Tuning an antibody Fv against a DUF6471 domain protein

The starting design is an antibody Fv that rests against helices and adjoining loops of a DUF6471 domain-containing protein from Pseudomonadota. Every structure and binding change here is computed, and none is measured.

Target sequence: MVDWYQVAGNVLRAELARQGISYRQLATLLAGIGVSETQRSIANKMSRGSFSFAFFLQCMRALGRMDFRVDLTDIS

Starting design: VH: QVQLQESGPGLVKPSETLSLTCAVSGYSISGIGYWGWIRQPPGKGLEWIGSIYGTDLIRYNPSLKSRVTISVDTSKNQFSLKLSSVTAADTAVYYCAGSKDPPFSFANWGQGTLVTVSS VL: QSVLTQPPSVSAAPGQKVTISCSGSSSNIRSYGVSWYQQLPGTAPKRLIYDNNKRPSGIPDRFSGSKSGTSATLGITGLQTGDEADYYCGTNDRNLIIVFGGGTKLEIK

The predicted pose of the binder on its target:
């Protein structure tokens, strides 16, 4: 059985790790687009994996990402 | 409204450190902003050197990373470039540039300062 | 040698239109915002377009930007002699590194 909350958290964590961005730095980036988040709130969201799609989009925009693709082929 | 002005020596000897400062007016650099250095060798194109977002998220051009330091002095509303071990290939017009938003592009540019590395 | 490829030059007559291309990759232009900069002779660059197609305040609507796949395009209509300049595309990549195209010289003939 797939834990879709774990998958969601892992997708976003992988993107941050690929860019070398800490949760503190993500909070700074989010503030730069007018989104108020704390390092602690981000950590909780990543751990639970139940964050909103709006939060995901905010993170992508804060990282400068205009196009993002998720490949579900290997999720089992 | 945001204005940037480069300052520093126009002549640097080979093997020494190039050091430039960018004074920012019309916006507090302690706020959220994207600030960077770009250079242009005479007759050539633009080359990004590095940027700082806010006060602690720094990225450098991989080809220069081992020789570059960018820093911020919030009390003077300035950010700085140090490029060590210069050669004639580092002769260029150096621009500081920045953006309040969006980051990762350069809304405002200084006038540029020519730095010559004499052999 | 530029990560982003632009034609070295383009030319057009006053009043006509021109496009300037910028070719990149899936790691930059496809995924990240493209900006365009104008550099008039002897001056600093000036941003014309950001986030692929947005114009800063004060930039006339005869300048336009678009993106398709791994390519971006700057369009200029109603060409004026004052548009003679070098034009650079720029974007970032997944490592938050900024890359510029090699520049395109626009000649007005």
């Amino acid at each position: 059985m797939v834990d879709w909350y774990q998958v969601a958290g892992n997708v976003l964590r992988a993107e941050l790790a690929r860019q070398g961005i800490s949760y503190r730095q993500l909070a700074t980036l989010l503030a730069g687009i007018g989104v108020s988040e704390t390092q602690r709130s981000i950590a909780n969201k990543m751990s639970r994996g139940s964050f909103s799609f709006a939060f995901f989009l905010q993170c992508m925009r804060a990282l400068g990402r205009m196009d993002f693709r998720v490949d579900l082929t290997d999720i089992s | 409204q945001v204005q940037l002005q480069e300052s520093g020596p126009g002549l640097v000897k080979p093997s020494e450190t190039l050091s430039l400062t960018c004074a920012v007016s019309g916006y507090s650099i302690s706020g959220i902003g994207y600030w960077g250095w770009i250079r242009q060798p005479p007759g050539k194109g633009l080359e990004w050197i590095g940027s700082i977002y806010g006060t602690d998220l720094i990225r450098y051009n991989p080809s220069l990373k081992s020789r570059v330091t960018i820093s911020v002095d919030t009390s003077k509303n300035q950010f700085s470039l140090k490029l060590s071990s210069v050669t004639a290939a580092d002769t260029a017009v150096y621009y500081c540039a920045g953006s309040k938003d969006p980051p990762f592009s350069f809304a405002n540019w200084g006038q540029g300062t020519l730095v010559t590395v004499s052999s | 040698q530029s990560v982003l490829t632009q034609p070295p030059s383009v030319s057009a007559a006053p009043g006509q239109k021109v496009t300037i291309s910028c070719s990149g990759s899936s790691s930059n232009i496809r995924s990240y915002g493209v900006s365009w900069y104008q550099q008039l002779p002897g001056t600093a660059p000036k941003r014309l377009i950001y986030d692929n197609n947005k114009r800063p305040s004060g930039i006339p609507d005869r300048f336009s930007g678009s993106k398709s796949g791994t390519s971006a395009t700057l369009g200029i209509t109603g060409l004026q002699t004052g548009d003679e300049a070098d034009y650079y595309c720029g974007t970032n990549d997944r490592n938050l590194i900024i890359v510029f195209g090699g520049g395109t010289k626009l000649e007005i003939k």

Antibody residues are marked HC (heavy chain) or LC (light chain) and numbered sequentially along each chain. HC Ile32, Tyr53 and Leu57 cover target Ile21, Leu29 and Gly32. LC Ser31 and Tyr32 hold the target loop from Gly64 to Asp67, while LC Asp51 forms a salt bridge with target Arg61. Each variant is built from the reference, the best design so far, and its substitutions carry forward only if it replaces that reference.

Computed against the start, HC p.Asp56Val, HC p.Arg59Glu and LC p.Ser31Glu are strongly negative for binding. HC Arg59 originally hydrogen-bonds to the backbone of target Gln19, and LC Ser31 to target Arg65. The variant cannot be placed reliably. Plausibly, glutamate fails to replace arginine as a donor and, on the LC, brings negative charge near target Asp67.

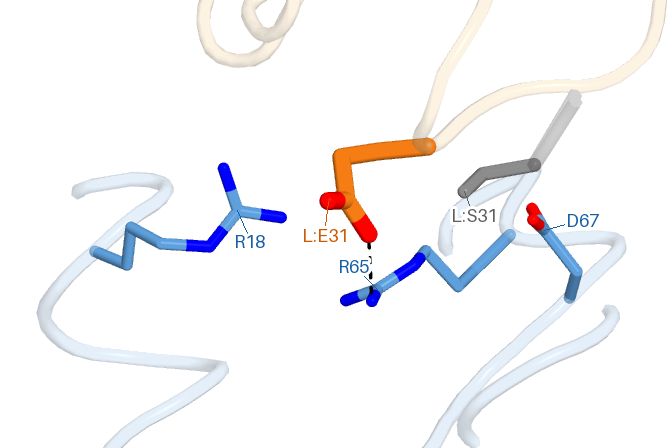
LC p.Ser31Glu with target Arg18, Arg65 and Asp67, showing the old side chain in gray, the new in orange and target residues in blue. Only one of the repeated predictions is pictured each time, with dashes for its possible hydrogen bonds; the discussion ignores those that don't recur across predictions.

HC p.Pro102Phe, HC p.Phe104His and LC p.Asn95Pro appear beneficial to predicted binding. HC Phe102 reaches target Ile33 and Ala62, where proline had no steady contact. HC His104 keeps the packing against target Gly64 and adds a hydrogen bond to its backbone, which a phenyl ring cannot make. LC Pro95 settles against target Gln19. These gains probably outweigh some packing lost elsewhere, and the variant becomes the reference.

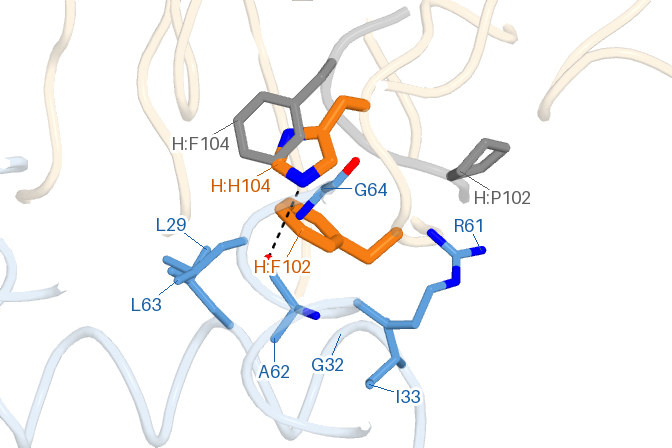
HC p.Phe104His and HC p.Pro102Phe with target Leu29, Ile33, Ala62 and Gly64.

From what the model says, combining HC p.Ile32Tyr, LC p.Tyr32Ser and LC p.Leu96Ile likely diminishes binding greatly. In the reference, HC Ile32 lies against target Ala31 and Gly32, and LC Tyr32 against target Gly64 and Arg65. No dependable pose emerges, but serine seems too small to replace the ring. The reference stays.

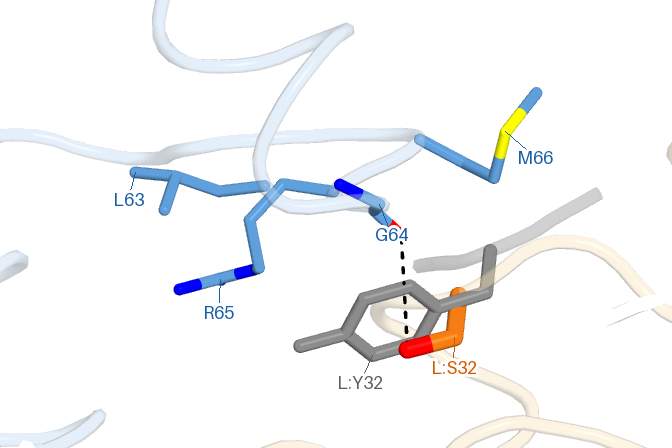
LC p.Tyr32Ser with target Gly64 and Arg65.

The sequence containing LC p.Arg94Gly and LC p.Ile97Pro is predicted to bind more tightly. Neither position makes much contact before or after. Elsewhere, LC Tyr32 gains a hydrogen bond to target Glu15 and LC Ser31 regains packing against target Arg65, although other contacts fade. Removing positive charge near target Arg18, or reshaping the antibody loop, may be responsible. Both substitutions enter the reference.

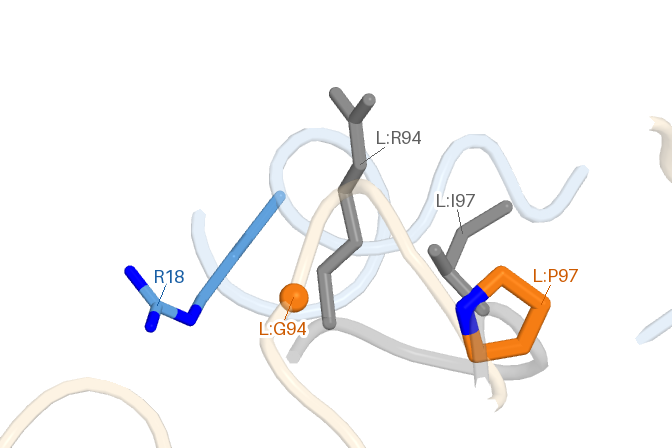
LC p.Arg94Gly and LC p.Ile97Pro with target Arg18, the old binder overlaid on the new pose.

With HC p.Tyr53Phe, HC p.Phe102Tyr and LC p.Gly33Ser, the modelled complex weakens. HC Phe53 still covers target Thr28 and Leu29, and LC Ser33 gains a backbone hydrogen bond with target Gly64. HC Tyr102, however, gives up target Leu29, Ile33 and Ala62 and only grazes Arg61, suggesting that its hydroxyl suits this nonpolar patch poorly. The variant is dropped.

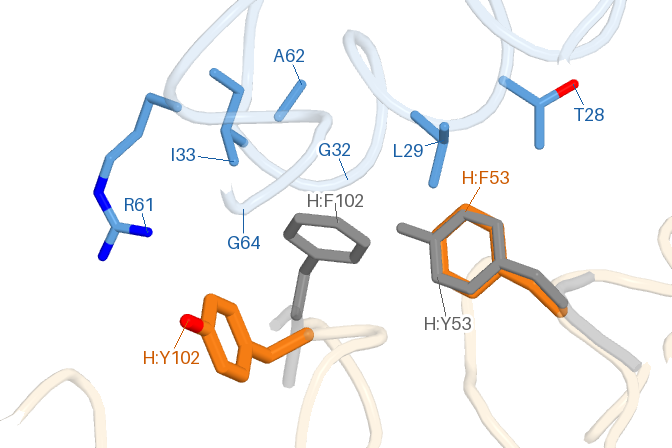
HC p.Tyr53Phe and HC p.Phe102Tyr with target Thr28, Leu29, Ile33 and Ala62.

Computed against the reference, LC p.Ser27Thr and LC p.Tyr32Lys are strongly negative for binding. The LC Ser27 backbone normally bonds to target Arg18, while LC Tyr32 hydrogen-bonds to target Glu15, Arg18 and Gln19 and rests on Gly64 and Arg65. The variant has no trustworthy placement, perhaps because lysine lacks the ring and puts positive charge among arginines.

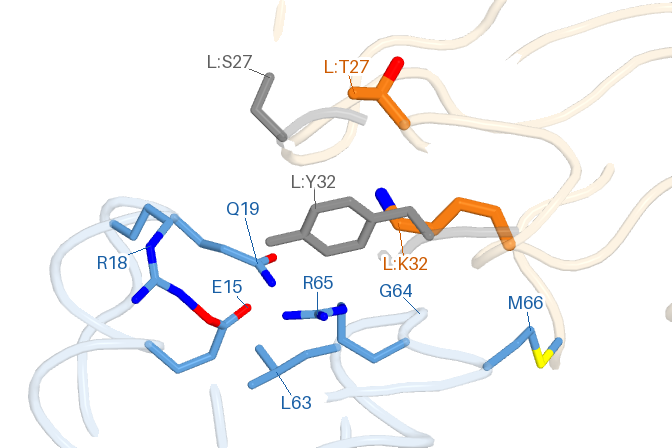
LC p.Tyr32Lys and LC p.Ser27Thr with target Glu15, Arg18, Gln19 and Arg65.

HC p.Gly31Ser, HC p.Gly54Ser and HC p.Asp101Val appear inconsequential for predicted binding. None of the original residues holds the target steadily. HC Ser54 and Val101 merely brush target Thr28 and Gly32, respectively, and HC Leu57 slips off target Leu29. The reference is unchanged.

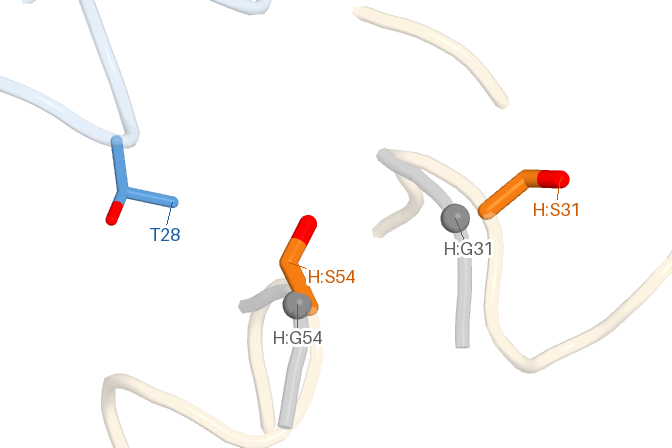
HC p.Gly54Ser and HC p.Gly31Ser with target Thr28.

According to the model, HC p.Ile32Val, HC p.Pro103Tyr and LC p.Tyr32Gln likely diminish binding. Contacts at both HC positions hardly change, but LC Gln32 loses tyrosine's hydrogen bonds and packing, and neighbouring LC Ser31 loses its bond to target Arg65. Polarity without a ring seems insufficient here, even with a new salt bridge from LC Arg30 to target Asp67.

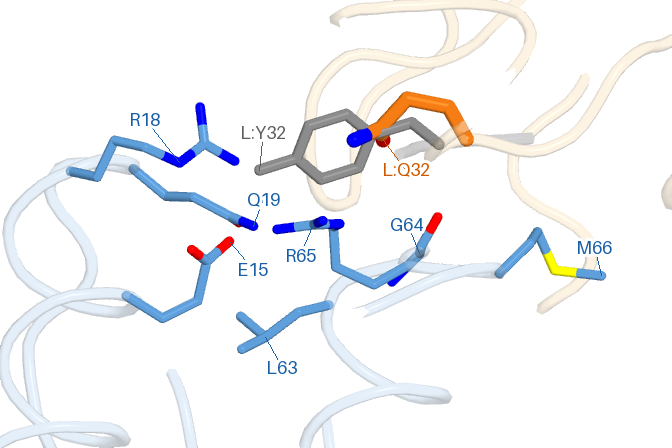
LC p.Tyr32Gln with target Glu15, Arg18, Gln19 and Arg65.

The sequence containing HC p.Phe102Leu and LC p.Arg30Lys is predicted to bind more loosely. Although hydrophobic, HC Leu102 fails to keep phenylalanine's packing against target Leu29, Ile33 and Ala62, so reach and shape probably matter too. LC Lys30 only skims target Asp67, and any relief from removing the arginine close to target Arg69 does not compensate.

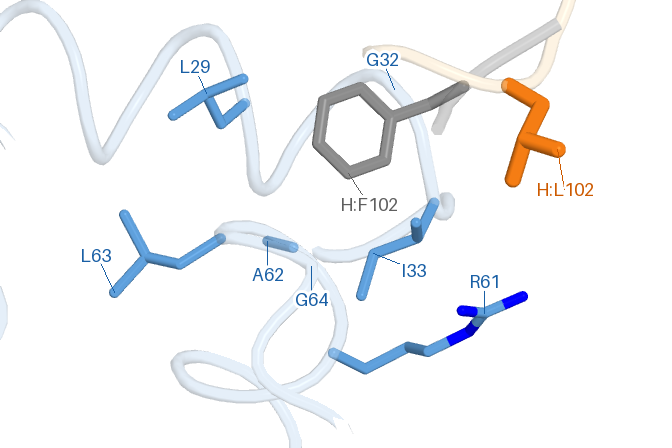
HC p.Phe102Leu with target Leu29, Ile33 and Ala62.

Owing to HC p.Arg59Phe, HC p.Pro103Ile and LC p.Tyr32Trp, the modelled complex weakens sharply. With no reliable pose, only the old contacts offer clues. HC Phe59 cannot reproduce arginine's hydrogen bond to the target Gln19 backbone. LC Trp32 is aromatic but bulkier than tyrosine and lacks its hydroxyl, which may upset the bonds around target Glu15.

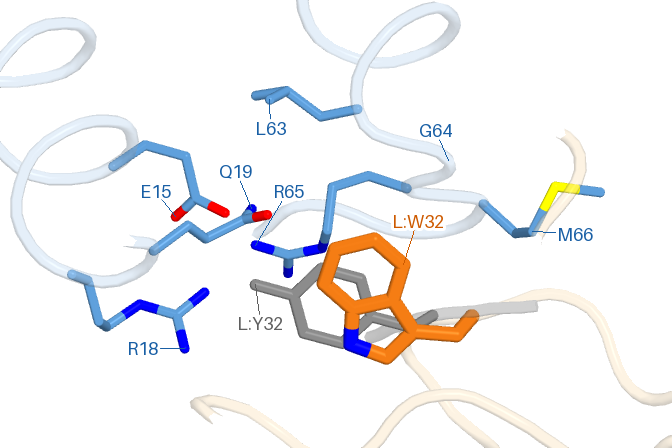
LC p.Tyr32Trp with target Glu15, Arg18, Gln19 and Arg65.

Computed against the same reference, HC p.Arg59Leu, HC p.Phe102Leu and LC p.Ser27Arg are strongly negative for binding. The model finds no convincing arrangement. Possible causes are losing the donor to target Gln19, losing the ring against target Leu29, Ile33 and Ala62, and adding positive charge where the LC Ser27 backbone meets target Arg18.

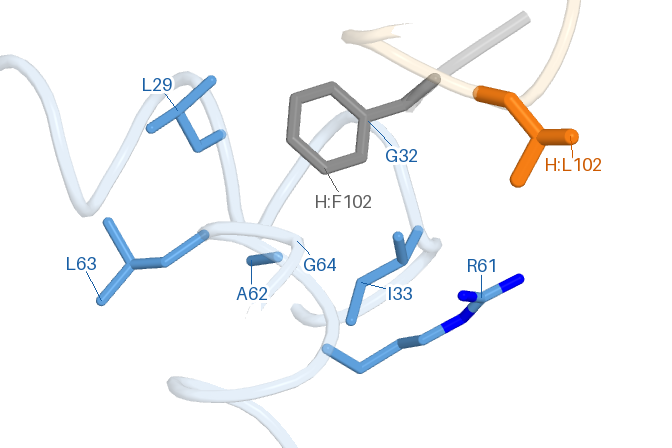
HC p.Phe102Leu with target Leu29, Ile33 and Ala62.

HC p.Tyr53Asn and LC p.Gly94Ser appear highly detrimental to predicted binding. In the reference, HC Tyr53 covers target Thr28 and Leu29, whereas LC Gly94 scarcely reaches the target. The variant's pose is uncertain, but small, polar asparagine is probably a poor stand-in for a ring on this helix. Replacing glycine might also constrain the LC loop.

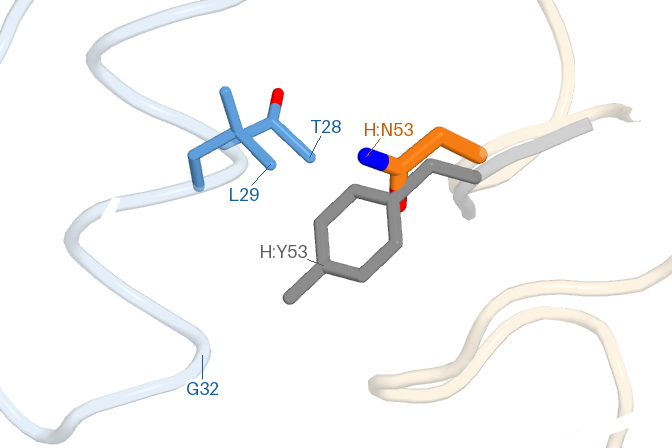
HC p.Tyr53Asn with target Thr28, Leu29 and Gly32, the variant overlaid on the earlier pose.

From what the model says, HC p.Gly31Ser, HC p.Tyr34Leu and HC p.Asp101Val likely enhance binding. HC Val101 packs against target Gly32, where aspartate made no lasting contact. HC Pro103 reaches target Leu29 and HC His104 adds a bond to the target Ala62 backbone, while HC Ile32 and Arg59 lose contacts. HC Ser31 and Val101 gave no predicted gain alongside HC Ser54, so the difference lies in adding HC Leu34 or keeping HC Gly54. HC Leu34 has no steady target contact, so any effect is presumably indirect. This variant becomes the reference.

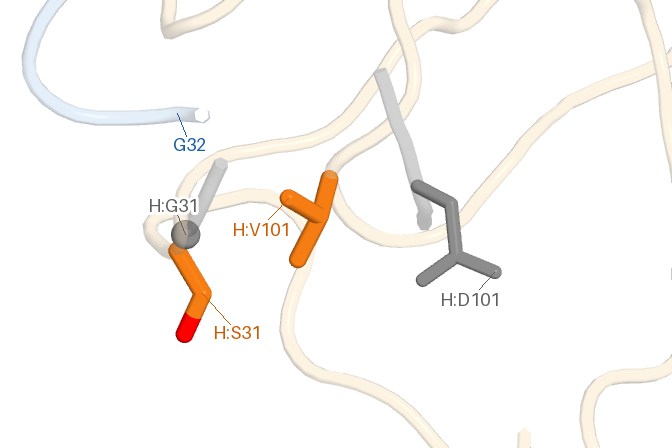
HC p.Asp101Val and HC p.Gly31Ser with target Gly32.

The sequence containing HC p.Ile58Val, HC p.Pro103Ser and LC p.Gly94Asn is predicted to bind far more loosely. HC Ser103 loses proline's contact with target Leu29, while the other substituted positions remain peripheral. Hydrogen bonds also vanish from HC His104 to target Gly64 and from HC Asp56 to target Gln25 and Thr28. Proline's rigidity may help position its loop. The reference stays.

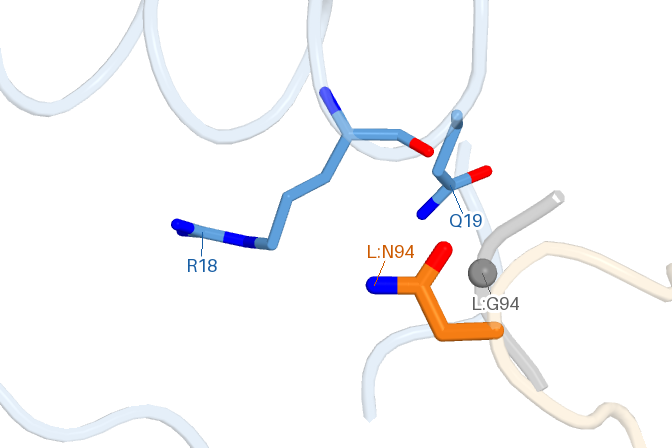
LC p.Gly94Asn with target Arg18 and Gln19.

With LC p.Arg30Val, LC p.Asp51Glu and LC p.Asn92Tyr, the modelled complex weakens greatly. Local contacts do not explain this: LC Val30 removes a like charge beside target Arg69, LC Glu51 keeps the salt bridge to target Arg61, and LC Tyr92 gains packing against target Gln19. Farther away, HC Val101 loses its packing, HC His104 loses its hydrogen bonds, and LC Lys54 approaches target Arg61, suggesting a shifted fit. The variant is dropped.

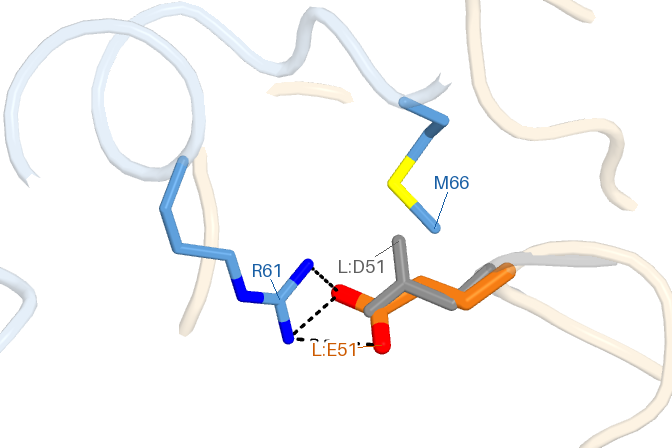
LC p.Asp51Glu with target Arg61 and Met66.

Computed against the reference, HC p.Tyr53Glu, HC p.Arg59Phe and LC p.Tyr32Gln are strongly negative for binding. No credible pose results. HC Arg59 makes only glancing contact in this reference, so the likelier causes are placing a charge against target Leu29 and removing the tyrosine that links target Glu15, Arg18 and Gln19 with the Gly64 loop.

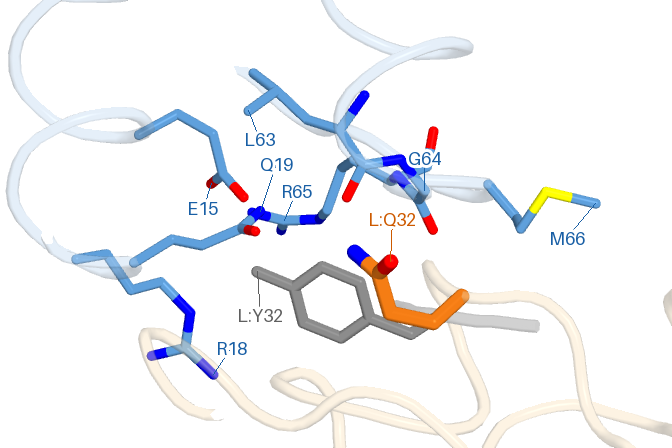
LC p.Tyr32Gln with target Glu15, Arg18, Gln19 and Gly64, the variant overlaid on the earlier pose.

The best design overall carries HC p.Gly31Ser, p.Tyr34Leu, p.Asp101Val, p.Pro102Phe and p.Phe104His, with LC p.Arg94Gly, p.Asn95Pro and p.Ile97Pro. It is predicted to bind far better than the start, through a confidently modelled interface.

Final design: VH: QVQLQESGPGLVKPSETLSLTCAVSGYSISSIGLWGWIRQPPGKGLEWIGSIYGTDLIRYNPSLKSRVTISVDTSKNQFSLKLSSVTAADTAVYYCAGSKVFPHSFANWGQGTLVTVSS VL: QSVLTQPPSVSAAPGQKVTISCSGSSSNIRSYGVSWYQQLPGTAPKRLIYDNNKRPSGIPDRFSGSKSGTSATLGITGLQTGDEADYYCGTNDGPLPIVFGGGTKLEIK

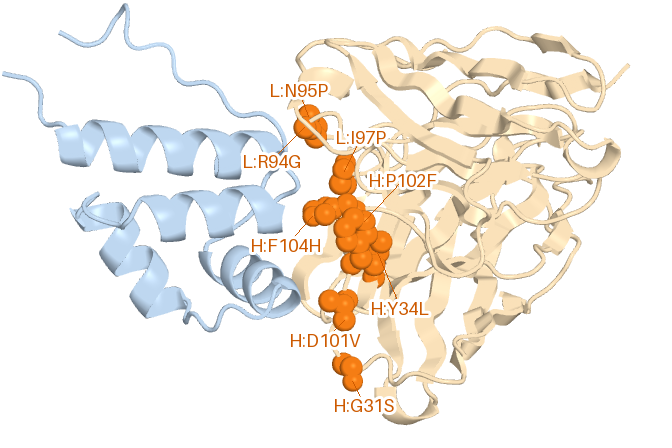
The whole final complex, with the target pale blue, the binder pale orange and side chains that differ from the start as orange spheres.

On the LC, the predictions favor Tyr32, whose ring and hydroxyl suit the surface between target Glu15 and Arg65, small polar Ser31 along the target loop, and acidic Asp51 opposite target Arg61. On the HC, they favor an aromatic ring at 53 and nonpolar Leu57, Val101 and Pro103 over the helix bearing target Leu29, with Asp56 bonding to target Gln25 and Thr28 and His104 to the backbone of target Ala62 and Gly64. Variants with HC Phe102 fare better than those with tyrosine or leucine there, although it is not among the final design's main contacts.

Because substitutions come in groups, each preference is an inference. The predictions disfavor replacing LC Tyr32, LC Gly94, HC Arg59 or HC Pro103, putting a small polar or charged residue at HC 53, and adding positive charge near target Arg18.